Side-chain replacements in an antibody Fv directed at a bacterial response regulatory domain

The starting design is an antibody Fv modelled against a bacterial response regulatory domain-containing protein, of which the sequence below may be a single domain.

Target: MEKALSTGIERILFVDDEMLLVTLGKQMLEPLGYEVTTRTSSIEALELFKAHPNRFDLVMTDMTMPNLPGDELALKIAEIRPGIPVILCTGFSHKITEEKAKEMGINAFLLKPILKGVMAETVRRVLDEKD

Starting design: VH: EVQLVESGGGLVQPGGSLRLSCAASGYTIDYYFTNWVRQAPGKGLEWVGDIVPFEDKTNYNQNFKDRFTISRDKSKNTAYLQMNSLRAEDTAVYYCARLNIDESFSLRLDYWGQGTLVTVSS VL: DIQMTQSPSSLSASVGDRVTITCRASESVKYYGFDVLNWFQQKPGKAPKLLIYSASNLQSGVPSRFSGSGSGTDFTLTISSLQPEDFATYYCHQFMFPSGAFGQGTKVEIK

Antibody residues carry the prefix H: (heavy) or L: (light) and are numbered sequentially along each chain; target residues have no prefix. The Fv sits over a target helix bearing Met19, Leu20, Leu21 and Leu24. H:Phe33, H:Ile101, H:Leu107, L:Tyr31 and L:Phe97 gather around Leu20, while H:Phe105 spans from the helix to Pro113 in a neighbouring loop. Further along the helix, H:Phe54 meets Lys26 and the backbone of H:Tyr31 hydrogen-bonds to Gln27.

All structures and binding outcomes here are computational estimates, and none has been measured. Each round modifies the running best, initially the starting design.

1. For the L:Phe97 to Gly variant, predicted binding weakens, and the replacement is dropped. The phenyl ring lies against Met19 and Leu20, whereas the glycine variant cannot be placed reliably. Loss of nonpolar cover is a likely cause.

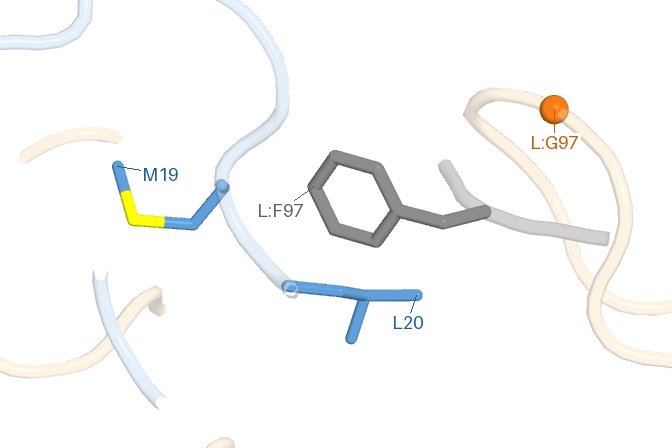
L:Phe97 to Gly beside Met19 and Leu20, with the old side chain gray, the new residue orange and target residues blue. These views use one predicted model apiece and draw its polar contacts as dashes; the text follows the consensus of the predictions, so the two can differ.

2. The L:Phe97 to Leu variant is compared with the running best, and its modelled binding is judged worse. Although leucine is hydrophobic, no dependable pose emerges, suggesting that Met19 and Leu20 call for a ring's reach or flat face. Phenylalanine stays.

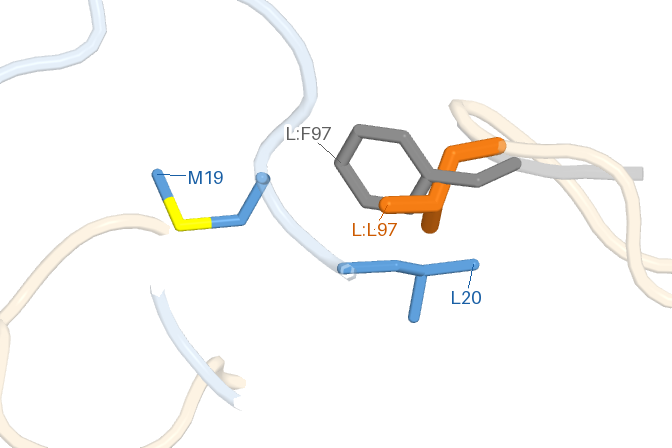
L:Phe97 to Leu beside Met19 and Leu20.

3. Applied to the running best, L:Tyr31 to Phe favors predicted binding and is carried forward. The hydrogen bond to Glu18 disappears, but the ring still touches Glu18 and Leu20 and now reaches Leu21. Nonpolar contact with the leucines appears to outweigh the hydroxyl's contribution.

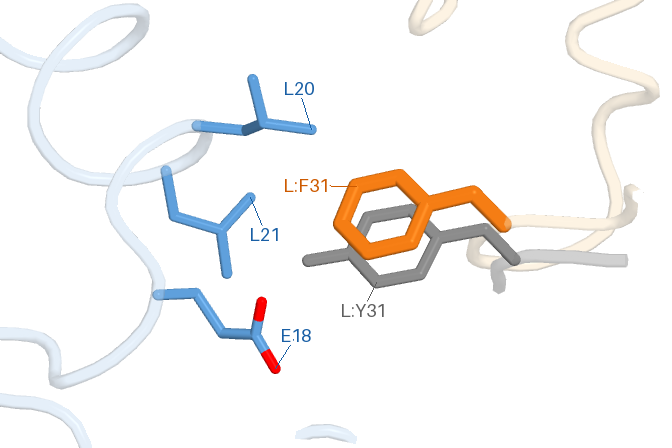
L:Tyr31 to Phe with Glu18, Leu20 and Leu21.

4. For H:Phe54 to Gln, the computed strength of binding shrinks, so phenylalanine remains. Glutamine preserves the contacts with Thr23 and Lys26 and adds a hydrogen bond to Thr23. That bond, formed in competition with water, probably cannot repay the loss of a broad ring against these side chains.

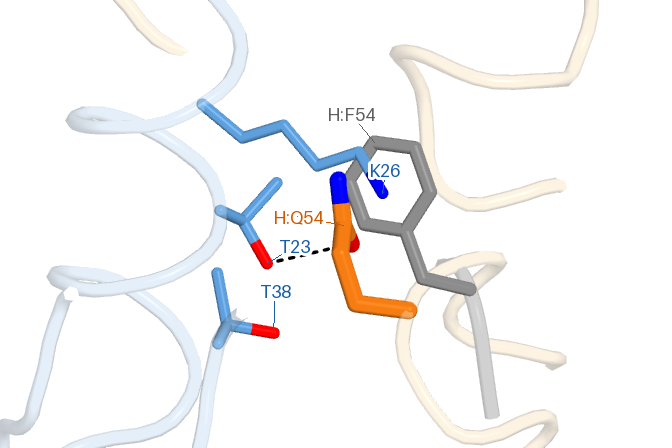
H:Phe54 to Gln with Thr23, Lys26 and Thr38.

5. The H:Phe105 to Tyr variant is predicted to bind better and becomes the running best. The ring remains against Leu21, Leu24 and Pro113 and gains a hydrogen bond to the Ile114 backbone, plausibly the source of the benefit. Elsewhere, H:Phe33 reaches Met19 and L:Tyr32 bonds to Glu18, while H:Glu103 lets go of Met28 and the Lys116 backbone.

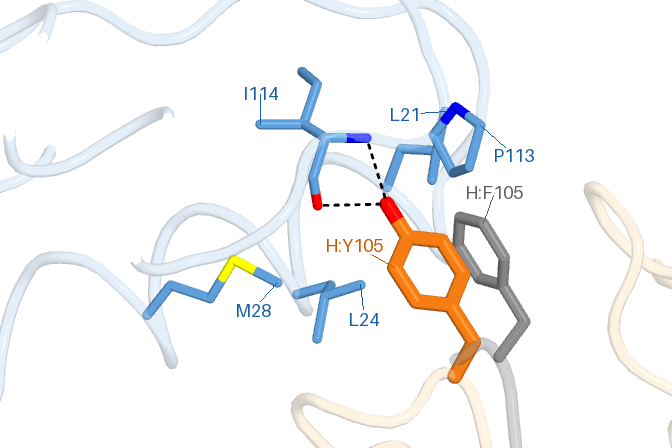
H:Phe105 to Tyr among Leu21, Leu24, Pro113 and Ile114.

6. H:Tyr105 to Ser strongly disfavors modelled binding and is discarded. No reliable pose is found. Serine retains a hydroxyl but is presumably too short to bridge Leu21, Leu24 and Pro113.

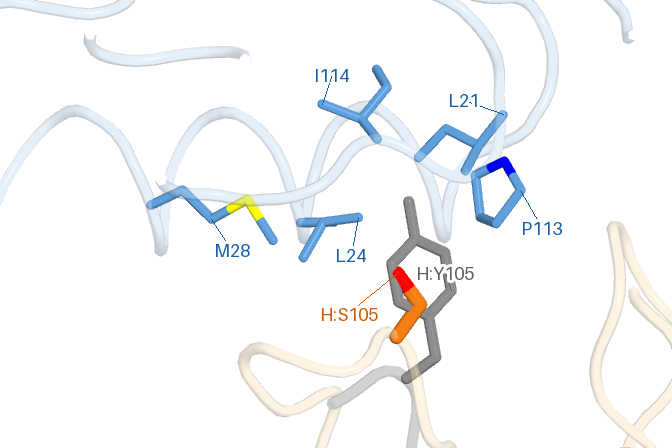
H:Tyr105 to Ser among Leu21, Leu24, Pro113 and Ile114.

7. For the variant combining H:Phe33 to Ile, H:Glu55 to Asp, H:Asp102 to Ala and L:Phe95 to Gly, predicted binding declines, and none is kept. H:Ile33 touches Thr23 instead of Met19 and Leu20, L:Gly95 gives up Leu20, and H:Asp55 makes no lasting contact at an already marginal position. Thinner cover of Leu20 may outweigh a new backbone hydrogen bond from H:Ala102 to Gln27, though the effects cannot be separated.

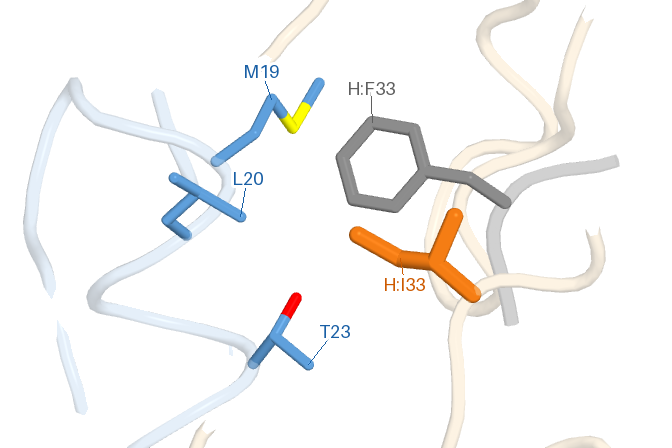
H:Phe33 to Ile with Met19, Leu20 and Thr23.

8. The variant with H:Ile101 to Tyr, H:Asp102 to Pro and L:Phe31 to Tyr is judged far worse in computed binding and is set aside. In the running best, H:Ile101 fits against Leu20, Thr23 and Leu24, and L:Phe31 against Leu20 and Leu21; the variant has no trustworthy pose. Added bulk, a proline-constrained loop and the reversal of round 3 could each contribute.

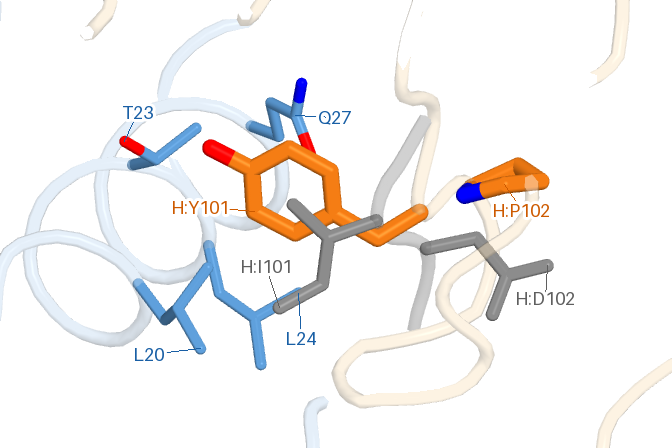
H:Ile101 to Tyr and H:Asp102 to Pro, laid onto the earlier pose, with Leu20, Thr23, Leu24 and Gln27.

9. Applied together, H:Ile101 to Asn, H:Asp102 to Leu, H:Tyr105 to Val and H:Leu107 to Tyr strongly disfavor predicted binding and are dropped. The complex cannot be modelled with confidence. The set makes one leucine-facing side chain polar, enlarges another beside Leu20 and removes the ring against Pro113, probably spoiling the hydrophobic fit.

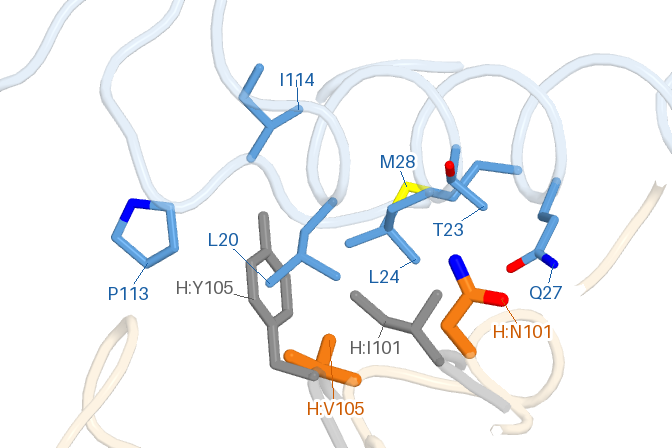
H:Tyr105 to Val and H:Ile101 to Asn, laid onto the earlier pose, near Leu20, Leu24 and Pro113.

10. For H:Tyr105 to Trp, the expected strength of binding shrinks, and tyrosine stays. Tryptophan keeps the packing partners and the Ile114 backbone bond, and also rests against Ile114, while H:Phe33 loses Met19 and H:Phe54 gains Gln27. These contacts do not readily explain the decline.

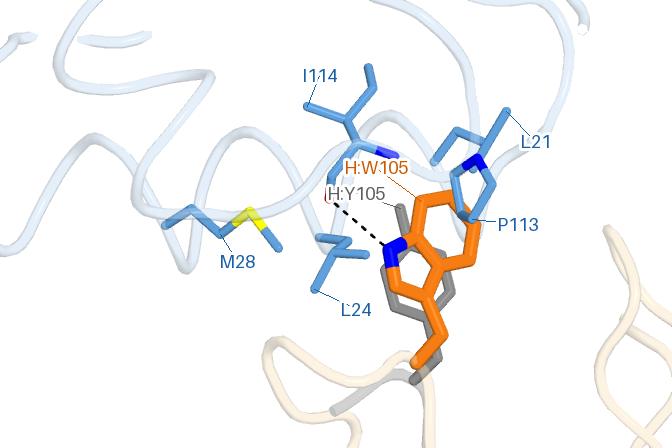
H:Tyr105 to Trp among Leu21, Leu24, Pro113 and Ile114.

11. Set against the running best, H:Glu103 to Asp is predicted to bind better and is adopted. Glutamate forms a salt bridge with Lys116; the shorter aspartate instead lies against Leu115 and hydrogen-bonds to the Lys116 backbone. A closer fit to this loop may explain the gain, which comes despite the loss of the bonds from H:Tyr105 to Ile114 and L:Tyr32 to Glu18.

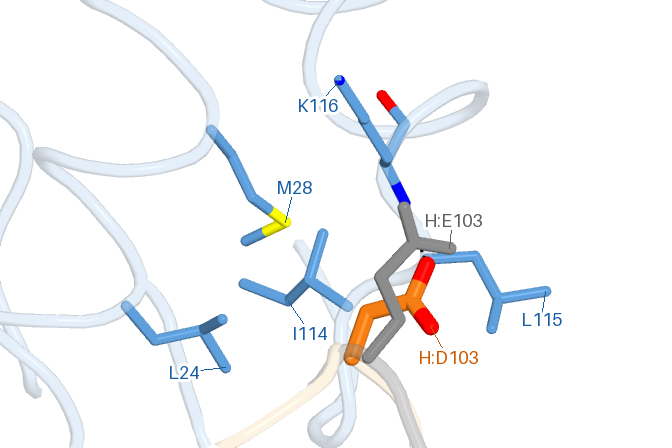
H:Glu103 to Asp near Met28, Leu115 and Lys116, with the old binder laid onto the new pose.

12. Together, H:Phe33 to Met, H:Ile101 to Leu, L:Tyr32 to His and L:Phe97 to Tyr favor modelled binding, and all are carried forward. H:Met33 keeps Leu20, H:Leu101 keeps Leu20 and Leu24, and L:Tyr97 keeps Leu20 but loses Met19. L:His32 trades Leu21 and Lys112 for a hydrogen bond to Glu18, whose carboxylate suits an imidazole donor. No single replacement can be credited.

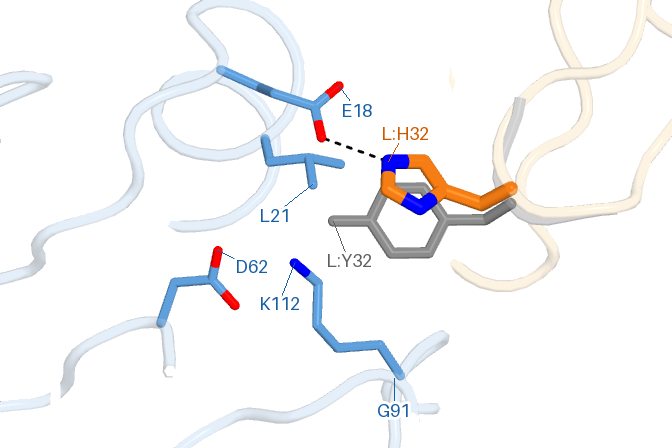
L:Tyr32 to His with Glu18, Leu21 and Lys112.

13. For L:Tyr97 to His, predicted binding persists at about the same strength, and tyrosine is retained. Both rings rest on Leu20. Read alongside rounds 1 and 2, this suggests that a flat ring matters more here than hydrophobicity alone.

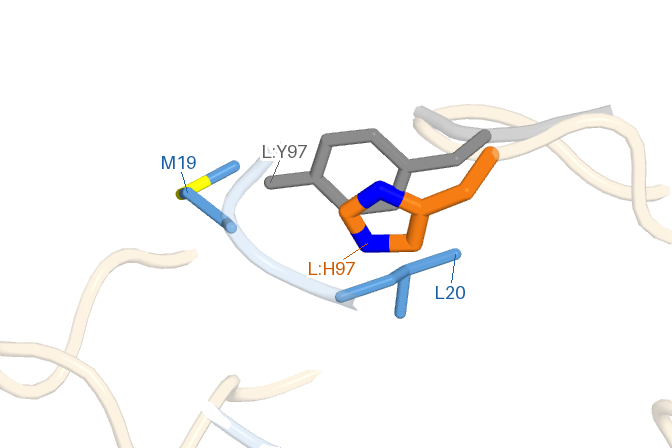
L:Tyr97 to His beside Met19 and Leu20.

14. The H:Tyr105 to Leu variant is judged worse in computed binding and is not kept. Leucine holds Pro113 but loses Leu21 and Leu24, apparently unable to span loop and helix. The backbone bond to Gln27 also passes from H:Tyr31 to H:Leu101.

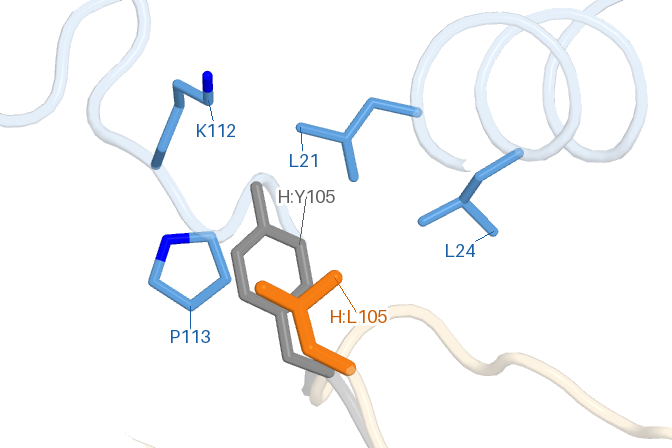
H:Tyr105 to Leu among Leu21, Leu24, Lys112 and Pro113.

15. Applied to the running best, H:Tyr31 to Asn, H:Met33 to Val, H:Val52 to Ile and H:Asp103 to Asn strongly disfavor predicted binding and are discarded. Beforehand, H:Tyr31 engages Gln27 and Glu30, H:Met33 Leu20, H:Val52 Met19, and H:Asp103 Met28, Leu115 and Lys116; afterwards, no convincing pose remains. Shortened side chains and the lost charge are possible causes, neither tested alone.

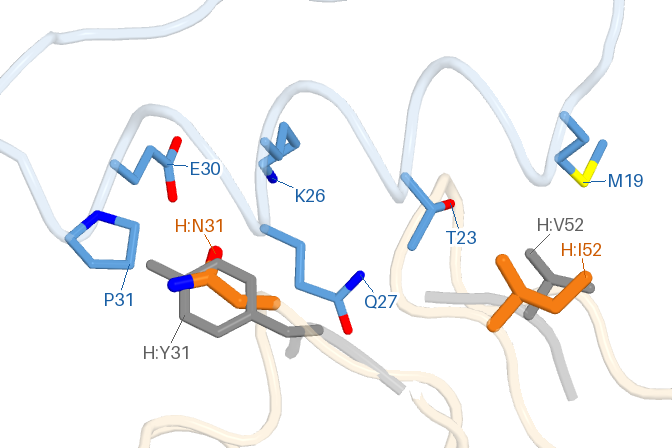
H:Tyr31 to Asn and H:Val52 to Ile with Met19, Thr23, Gln27 and Glu30.

16. For the variant with H:Leu101 to Glu, H:Ser104 to Thr, H:Tyr105 to Leu and H:Leu107 to Pro, modelled binding falls sharply, and the running best stands. Its placement is uncertain. Besides repeating round 14, the set puts a charge where leucine meets Leu20 and Leu24, and a proline at another Leu20 contact, both plausibly costly.

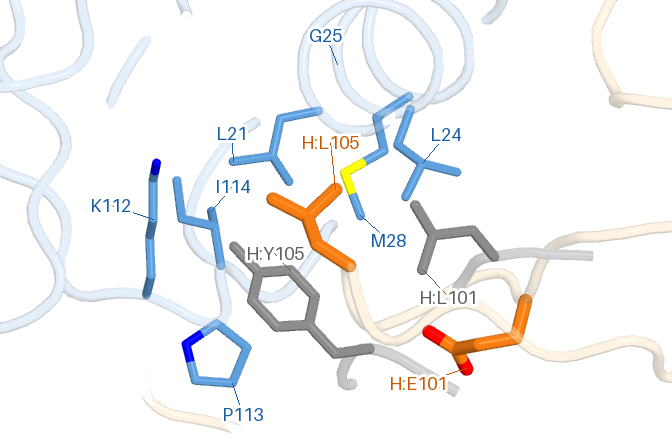
H:Tyr105 to Leu and H:Leu101 to Glu near Leu21, Leu24, Met28 and Pro113.

17. The variant with H:Tyr32 to Gly, H:Leu109 to Phe and L:Phe95 to Tyr is predicted to bind better and is adopted. The first position only grazes Gln27, before and after, and the others make no persistent target contact, so the effect is probably indirect. The backbone bond to Gln27 moves from H:Tyr31 to H:Asp30, H:Tyr31 gains Pro31 but loses its Glu30 bond, H:Val52 gains Thr23, and H:Leu107 leaves Leu20.

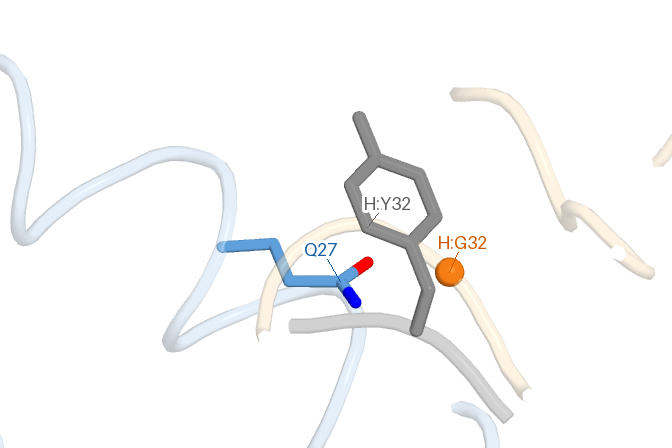
H:Tyr32 to Gly beside Gln27.

The overall best design combines the replacements of rounds 3, 5, 11, 12 and 17. It is predicted to bind far better than the starting design, with a confidently modelled interface.

Final design: VH: EVQLVESGGGLVQPGGSLRLSCAASGYTIDYGMTNWVRQAPGKGLEWVGDIVPFEDKTNYNQNFKDRFTISRDKSKNTAYLQMNSLRAEDTAVYYCARLNLDDSYSLRFDYWGQGTLVTVSS VL: DIQMTQSPSSLSASVGDRVTITCRASESVKFHGFDVLNWFQQKPGKAPKLLIYSASNLQSGVPSRFSGSGSGTDFTLTISSLQPEDFATYYCHQYMYPSGAFGQGTKVEIK

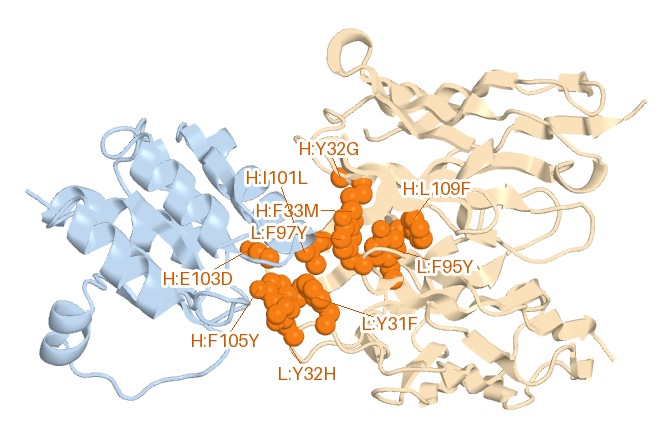
The final complex, with the target pale blue, the binder pale orange and side chains that differ from the start as orange spheres.

The predictions favor a binder that covers Met19, Leu20, Leu21 and Leu24 with well-fitted nonpolar surfaces: aliphatic H:Leu101, hydrophobic H:Met33, the phenyl ring of L:Phe31, and a ring at L:97, where tyrosine and histidine serve about equally. At H:105, which bridges the helix and Pro113, tyrosine is preferred over phenylalanine, tryptophan, leucine and serine. Around this core, the models favor phenylalanine at H:54 against Thr23 and Lys26 and aspartate at H:103 for the Lys116 backbone, and they accommodate histidine at L:32 facing Glu18.

The predictions argue against removing the rings at H:54, H:105 or L:97, or trading packing for an extra hydrogen bond. Polar or bulky residues at H:101 and prolines in that loop also appear best avoided, although that evidence comes only from combined replacements.